Side-chain replacements in a nanobody against a Rab-GAP TBC domain

The surface covered by this nanobody consists of two helical stretches and an adjoining loop on a Rab-GAP TBC domain-containing protein from Protostomia. All structures are computed, and every statement about binding is a prediction drawn from a modeled interface, not a measurement.

Target sequence: MMGLLSNMLKTKDIDIYEHLKSQELHPQYYSFRSLTLLLSQEFSLPDVLRIWDSVFLDEQRFNFLIKICCSMILIQREAILENDFASNVKLLQNYPRIDINVVITYAVSLA

Starting nanobody: QVQLQESGGGLVQPGGSLRLSCAASGTSSLSDLTGWYRQAPGKERELVASIVNEAVIDYAESVEGRFTISRDNVKNTLYLQMNSLKPEDTAMYYCRDYRRNSWGQGTQVTVSS

Predicted structure:
């Protein structure tokens, strides 16, 4: 997970990648928890846990999970580039409210 | 720093049409990820449509086939064409720029006979 997310960020938005790297901020430490919280707005916790079981057993679904995490970071581009380390940690830990379908569909659009 | 302003709302009869506009002001432009929301009296704000650049991401089921989201990146304007309007479409309509987490002030759409 760590190398895949970082490599995707580098490919999709070098400015975000370099900014987070300069802060020694590792977005993979926050992305899974933040995505779980977003999904819990739409699904029950048992259903979210079943989704995670399916994702981790399927390479194709796992790669899509990485795209979703990347889209969450890309969506916050302007804030991330303006923020210091502490503000970016808070942003990623308390991801702003958003309809999960927007995040998922944006991830699909990254192709 | 980005200011969003909606326009084009109003009173219209059932079956009528309206076109909403949302513009960013100042020296900034809209980001690539924007959308329209609405809030009817006593209800929570709900997503109506969203778009990445000029490619549509999603429509709410209740408006699909009747509403069209689009944008003109030269004019820096987001649009919502609303056709076949129904009384249940009555709401305050807001544009959103997701990457700036910015909202407009809203424009009222009222559909009544």
């Amino acid at each position: 997970m760590m190398g895949l997310l970082s490599n995707m960020l580098k490919t999709k938005d070098i400015d975000i990648y370099e900014h987070l790297k300069s802060q020694e901020l590792h977005p993979q430490y926050y992305s899974f928890r933040s995505l779980t919280l977003l999904l819990s707005q739409e699904f029950s916790l048992p259903d979210v846990l079943r989704i995670w079981d399916s994702v981790f057993l399927d390479e194709q679904r796992f790669n899509f999970l990485i795209k979703i995490c990347c889209s969450m970071i890309l969506i916050q581009r302007e804030a991330i580039l303006e923020n210091d380390f502490a503000s970016n940690v808070k942003l990623l830990q308390n991801y702003p409210r958003i309809d999960i379908n927007v995040v998922i569909t944006y991830a699909v659009s990254l192709a | 720093q980005v200011q969003l302003q909606e326009s084009g709302g109003g009173l219209v009869q059932p079956g009528g049409s309206l076109r909403l506009s949302c513009a960013a002001s100042g020296t900034s432009s809209l980001s690539d990820l924007t959308g329209w929301y609405r809030q009817a009296p006593g209800k929570e704000r709900e997503l109506v449509a969203s778009i990445v650049n000029e490619a549509v991401i999603d429509y709410a089921e209740s408006v699909e086939g009747r509403f069209t989201i689009s944008r003109d990146n030269v004019k820096n304007t987001l649009y919502l064409q609303m056709n076949s309007l129904k009384p249940e479409d009555t709401a305050m309509y807001y544009c959103r720029d997701y990457r700036r987490n910015s909202w407009g002030q809203g424009t009222q759409v009222t559909v009544s006979s």

Numbering is sequential along each chain, with no antibody scheme. Each round modifies the parent, the best design so far. Replaced residues always belong to the binder, and the residues they contact belong to the target.

Round 1 puts glutamine in place of Arg96 and leucine in place of Tyr98, both in CDR3. Arg96 hydrogen-bonds to the backbone of target Arg97, and Tyr98 rests against Ile98 and Val102. In silico, affinity declines steeply relative to the parent. No reliable pose emerges, so either the shorter side chain at 96 or the loss of the ring at 98 could be responsible.

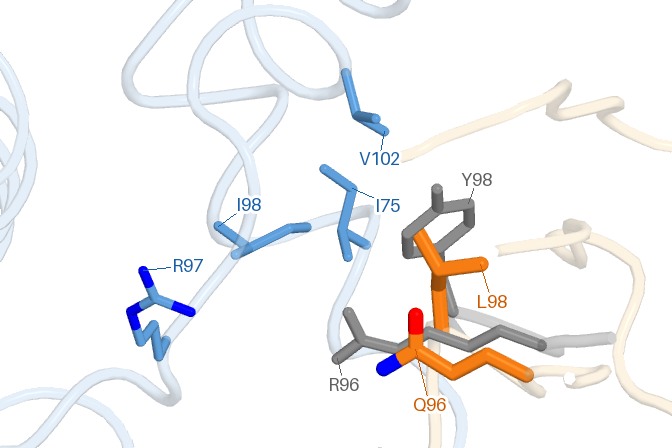
Leucine in place of Tyr98 and glutamine in place of Arg96 near target Arg97, Ile98 and Val102, with old side chains gray, new ones orange and target residues blue. The close-ups each come from a single predicted structure, whose polar contacts are dashed; the text follows the consensus of the predictions, so the two can differ.

Round 2 again tests leucine in place of Tyr98, now with methionine in place of Leu33, a CDR1 residue lying against Ile75, Val102 and Tyr106. The modeled pair appears to impair binding severely. The complex cannot be placed with confidence. Leu98 is common to both rounds, which suggests that this position needs an aromatic ring.

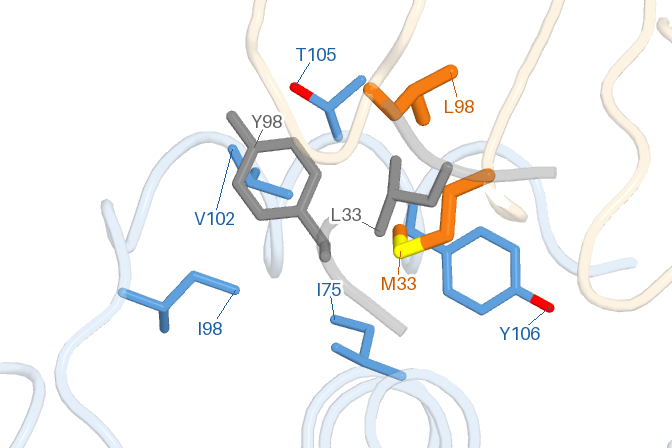
Methionine in place of Leu33 and leucine in place of Tyr98, near target Ile75, Ile98, Val102 and Tyr106.

Round 3 introduces tryptophan in place of Ser50, which only grazes Val102 from CDR2, and phenylalanine in place of Arg96, the partner of the target Arg97 backbone. Predicted binding is about flat, and the parent stays. Trp50 packs against Val102 and Thr105, Phe96 finds no lasting partner, and the pose shifts. Binder Glu44 gains a salt bridge to target Arg97, but binder Leu33 and Val52 leave Tyr106, so gains and losses may cancel.

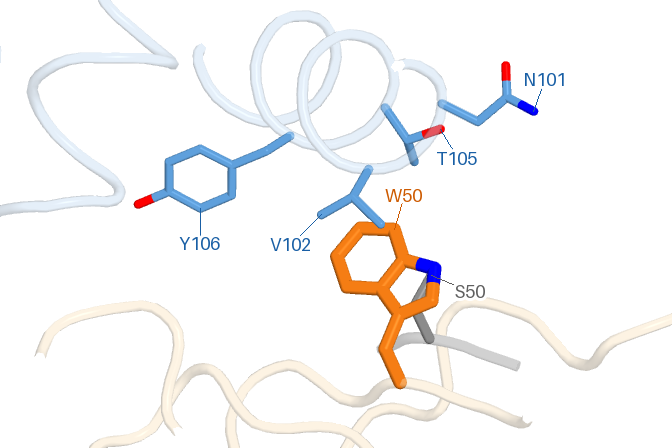
Tryptophan in place of Ser50, near target Asn101, Val102, Thr105 and Tyr106.

Round 4 has threonine in place of Glu54, a CDR2 residue with no stable contact, and glutamine in place of Arg99 in CDR3. Arg99 hydrogen-bonds to Tyr106 and the Leu74 backbone, close to the like charge of target Arg77. Predicted affinity goes up, and this variant becomes the parent. Gln99 keeps those bonds and packs against Ile75, while binder Val52 and Asp58 reach Thr105. Relief of charge repulsion is a plausible cause, although Thr54, still out of contact, is not tested separately.

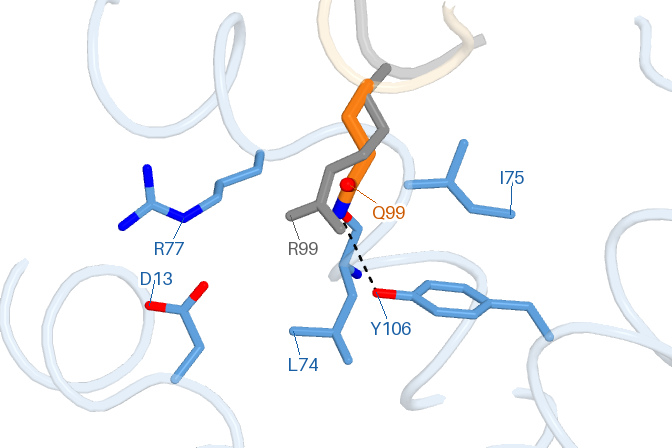
Glutamine in place of Arg99, near target Leu74, Ile75, Arg77 and Tyr106.

Round 5 uses isoleucine in place of Leu33, which touches Ile75, Val102 and Tyr106, and phenylalanine in place of Tyr98, which touches Ile98 and Val102. Against the parent, the pair likely wins on predicted binding, and both are carried forward. Ile33 gives up Ile75 and Phe98 gives up Ile98, but binder Asp32 now both packs against and hydrogen-bonds to Tyr106, and binder Val56 reaches Val108. The benefit may come from better seating of these neighbors.

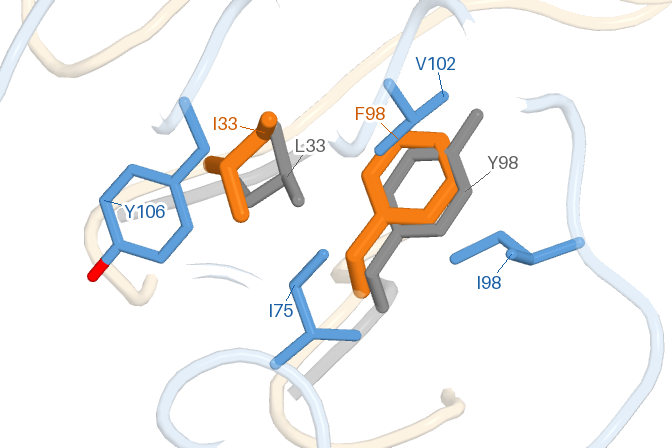
Isoleucine in place of Leu33 and phenylalanine in place of Tyr98, near target Ile75, Ile98, Val102 and Tyr106.

Round 6 sets methionine in place of Thr34, a CDR1 residue without steady contact, and alanine in place of Val52, which meets Thr105, Tyr106 and Ser109 from CDR2. Computed affinity improves over the parent, and the variant takes over that role. Met34 makes no lasting contact, and Ala52 retains Thr105 and Tyr106. Binder Asn53 gains a hydrogen bond to Ser109, Val56 reaches Thr105, and Gln99 bonds backbone to backbone with Glu78. The smaller alanine may let CDR2 settle closer, though Met34 could contribute indirectly.

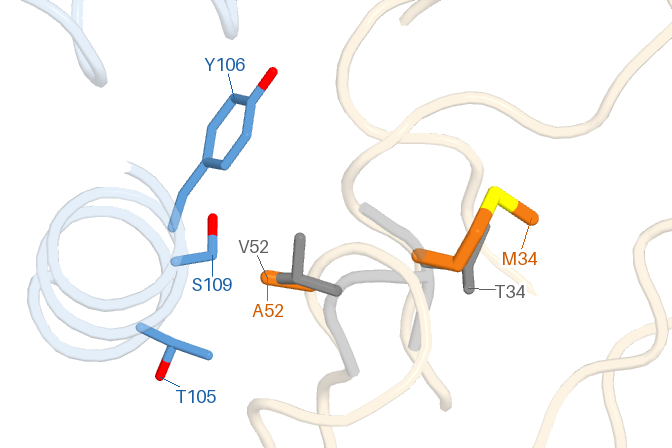
Alanine in place of Val52 and methionine in place of Thr34, with target Thr105, Tyr106 and Ser109.

Round 7 restores leucine in place of Ile33, which lies on Val102 and Tyr106, and valine in place of Ala52, which lies on Thr105 and Tyr106. In the model, this appears to impair binding, and the parent is kept. Leu33 regains Ile75 and Val52 regains Ser109, yet binder Asp32 loses Tyr106 and Asn53 loses its bond to Ser109. Extra packing at these positions seems to come at their neighbors' expense.

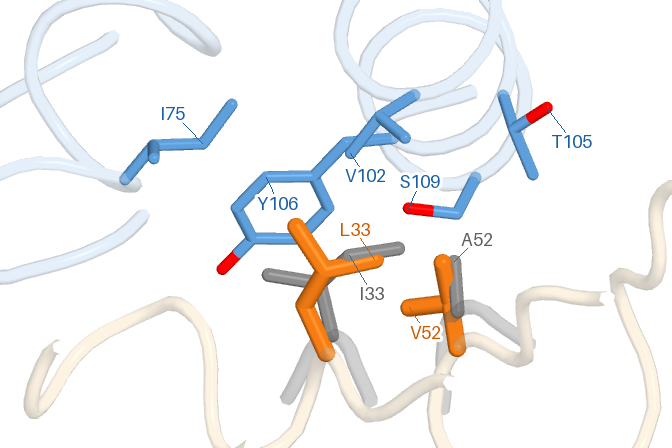
Leucine in place of Ile33 and valine in place of Ala52, near target Ile75, Val102, Tyr106 and Ser109.

Round 8 places glutamine in place of Ala52, against Thr105 and Tyr106, and leucine in place of Val56, a CDR2 residue against Thr105, Val108 and Ser109. Modeled binding is far down from the parent. There is no dependable pose to inspect, but both side chains are larger and may crowd the helix.

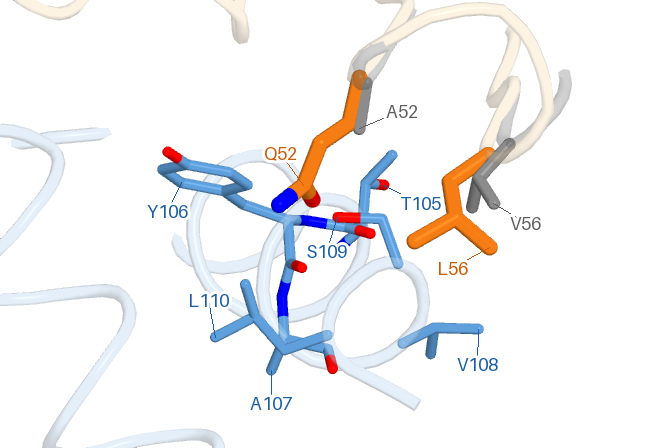
Leucine in place of Val56 and glutamine in place of Ala52, overlaid on the parent's pose near target Thr105, Tyr106, Val108 and Ser109.

Round 9 tries threonine in place of Asp32, the CDR1 partner of Tyr106, and proline in place of Ile57, which brushes Thr105 from CDR2. Predicted affinity goes down sharply. The model finds no convincing arrangement. Threonine may miss the tyrosine hydroxyl, or proline may distort the CDR2 backbone.

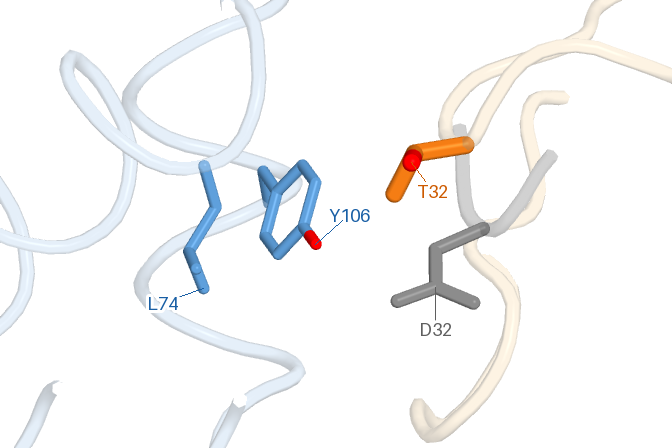
Threonine in place of Asp32, near target Leu74 and Tyr106.

Round 10 combines tryptophan in place of Asp32 with isoleucine in place of Gln99. Both old residues hydrogen-bond to Tyr106, and Gln99 also engages Leu74, Ile75, Arg77 and Glu78. Against the parent, the pair likely loses heavily on predicted binding. The pose is uncertain, plausibly because neither hydrophobic side chain can reproduce the polar bonding around Tyr106.

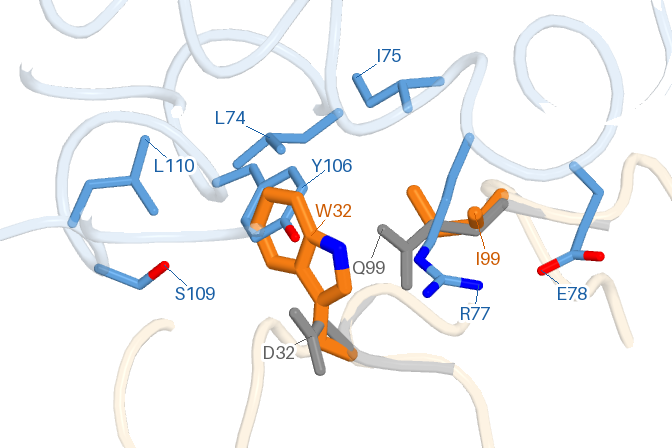
Isoleucine in place of Gln99 and tryptophan in place of Asp32, overlaid on the parent's pose near target Leu74, Ile75, Arg77 and Tyr106.

Round 11 brings valine in place of Asn53, the CDR2 partner of Ser109, and aspartate in place of Gln99, which bonds to Tyr106 and the Leu74 backbone. In silico, affinity falls far below the parent's, with no trustworthy pose. Although opposite in charge to target Arg77, aspartate is shorter than glutamine and cannot donate a side-chain hydrogen bond to a backbone carbonyl. That may explain the drop, but Val53 is not excluded.

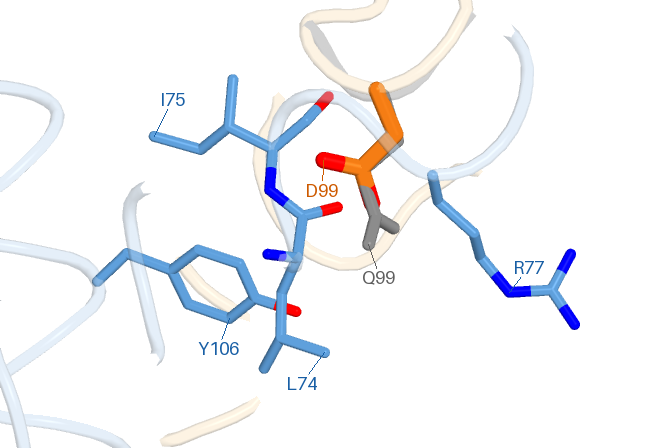
Aspartate in place of Gln99, overlaid on the parent's pose near target Leu74, Ile75, Arg77 and Tyr106.

Round 12 pairs methionine in place of Ile33, on Val102 and Tyr106, with isoleucine in place of Asn53, bonded to Ser109. The modeled pair appears to leave binding about unchanged, so the parent stands. Met33 lies on Thr105 and Tyr106, and Ile53 has no steady contact. Binder Phe98 gains Ile98, while Ala52 leaves the helix and framework Tyr37 loses its bond to target Asp99. Methionine is tolerated here, which adds to the suspicion of Leu98 in round 2.

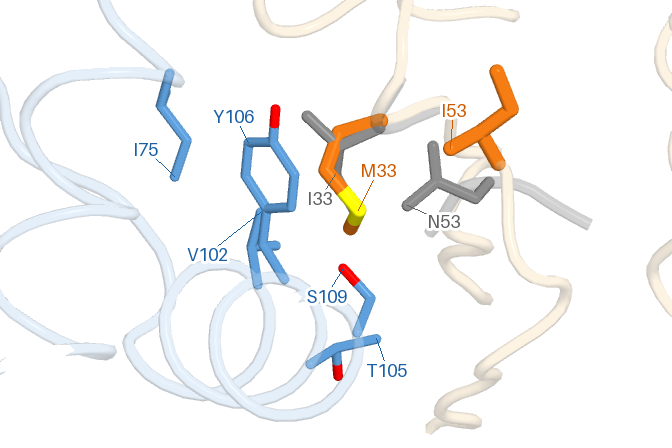
Methionine in place of Ile33 and isoleucine in place of Asn53, near target Val102, Thr105, Tyr106 and Ser109.

Round 13 tests tyrosine in place of Phe98, on Val102, and glycine in place of Arg100, a CDR3 residue lying against Glu78. Computed binding is down from the parent. Tyr98 recovers Ile98, but Gly100 scarcely reaches Glu78, and binder Gln99 loses its backbone bond to that glutamate. A loosened hold on Glu78 may be the cause, though tyrosine was also present in the weaker design of round 5's comparison.

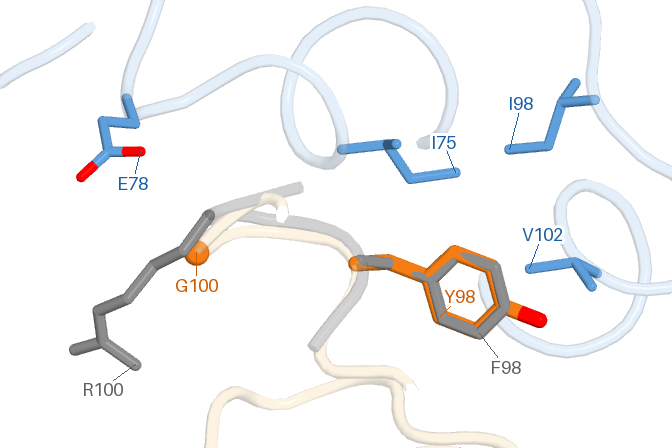
Tyrosine in place of Phe98 and glycine in place of Arg100, near target Glu78, Ile98 and Val102.

Round 14 puts histidine in place of Ile33, on Val102 and Tyr106, and aspartate in place of Asn53, bonded to Ser109. Predicted affinity drops steeply, and the binder's position is unresolved. A polar ring may suit the hydrophobic site at 33 poorly, or the new charge at 53 may be costly.

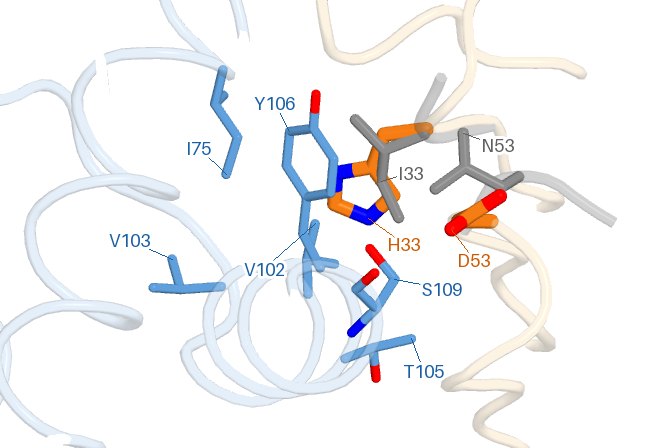
Histidine in place of Ile33 and aspartate in place of Asn53, overlaid on the parent's pose near target Val102, Tyr106 and Ser109.

Round 15 introduces proline in place of Val56, which covers Thr105, Val108 and Ser109, and histidine in place of Arg100, next to Glu78. The pair likely loses to the parent by a wide margin in predicted binding. No credible pose results. Proline could reshape CDR2, while histidine lacks the reach and dependable charge of arginine.

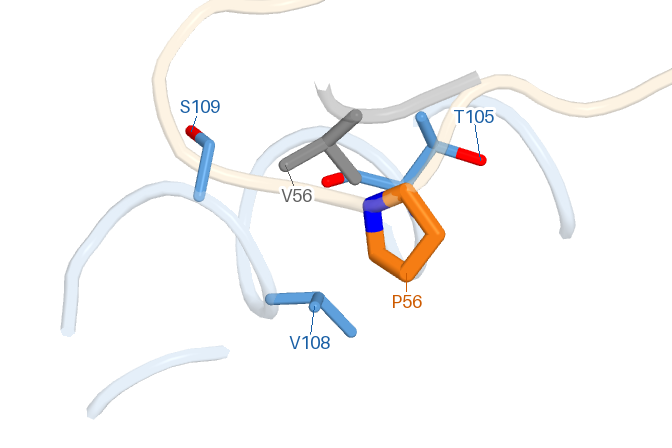
Proline in place of Val56, overlaid on the parent's pose near target Thr105, Val108 and Ser109.

Round 16 has threonine in place of Asn53, bonded to Ser109, and asparagine in place of Ile57, at the edge of Thr105. In silico, affinity is on par with the parent, which is retained. Thr53 makes no stable contact, Asn57 remains marginal, and binder Ala52 slips off Thr105. The Ser109 bond appears dispensable.

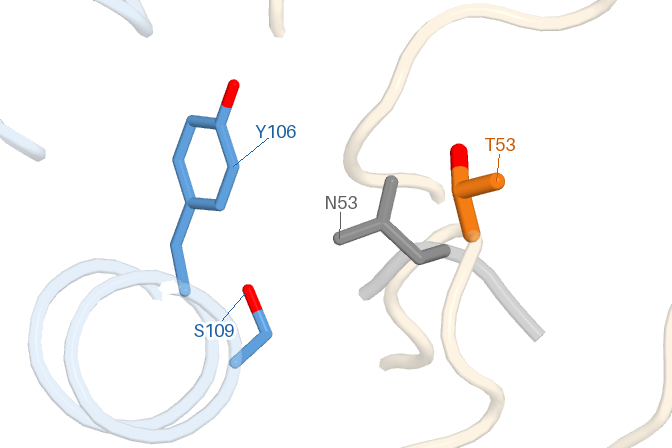
Threonine in place of Asn53, near target Tyr106 and Ser109.

Round 17 uses leucine in place of Asn53 and threonine in place of Ile57, again replacing the Ser109 partner and the light touch on Thr105. In the model, binding appears essentially unaffected, and the parent remains. Leu53 has no steady partner, Thr57 still skims Thr105, and binder Ala52 and Val56 lose some helix packing. The contacts do not explain why this costs so little.

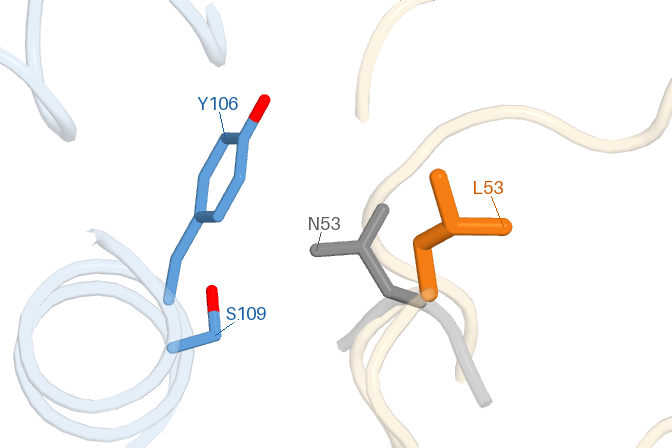
Leucine in place of Asn53, near target Tyr106 and Ser109.

Round 18 sets glycine in place of Asp32, bonded to Tyr106, and glycine in place of Ala52, against Thr105 and Tyr106. Predicted binding is far down, with no settled pose. The glycines remove side chains that meet Tyr106 and probably make both loops more flexible.

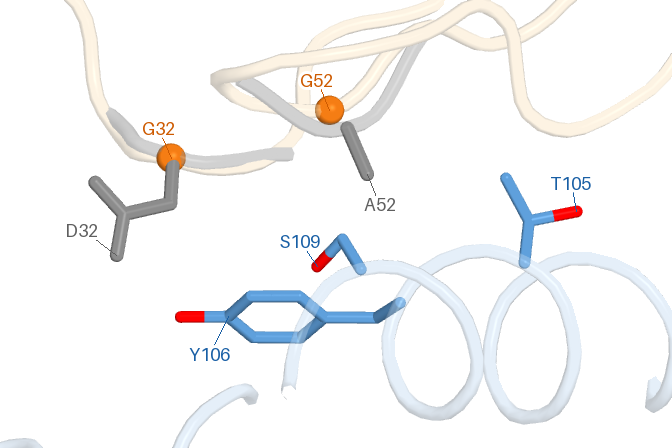
Glycine in place of Ala52 and of Asp32, overlaid on the parent's pose near target Thr105, Tyr106 and Ser109.

The best design overall is the variant from round 6, carrying Ile33, Met34, Ala52, Thr54, Phe98 and Gln99. It is predicted to bind far better than the starting nanobody, and its interface is modeled with confidence.

Final nanobody: QVQLQESGGGLVQPGGSLRLSCAASGTSSLSDIMGWYRQAPGKERELVASIANTAVIDYAESVEGRFTISRDNVKNTLYLQMNSLKPEDTAMYYCRDFQRNSWGQGTQVTVSS

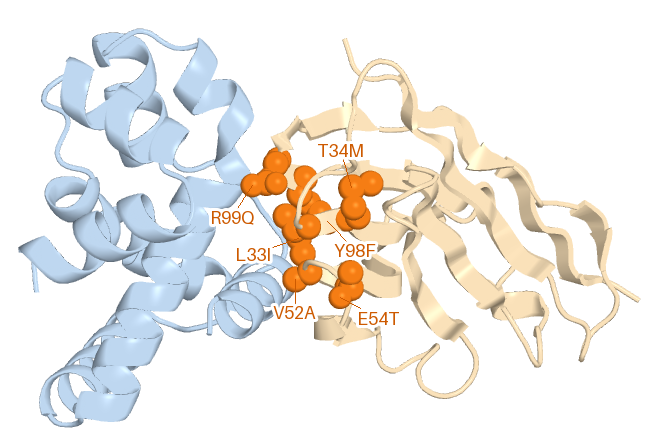
The whole final complex, with the target pale blue, the binder pale orange and side chains that differ from the start as orange spheres.

The predictions favor a binder that surrounds target Tyr106 with hydrogen bonds from Asp32 and Gln99 and compact hydrophobic packing from Ile33 and Ala52. Position 99 seems to need a long, neutral hydrogen-bond donor that reaches the Leu74 backbone without repelling Arg77. An aromatic ring at 98 covers target Val102, valine at 56 fits Thr105, Val108 and Ser109, and arginine at 100 lies against Glu78. Framework Tyr37 and Leu47 meet target Asp99, while binder positions 53 and 57 accept several uncharged side chains.

Because replacements come in pairs, the cautions are inferences. The predictions disfavor replacing Asp32 or Arg100, removing the ring at 98, enlarging 52 or 56, and using isoleucine or aspartate at 99. They also weigh against histidine at 33, aspartate at 53, and proline or glycine where CDR2 meets the helix.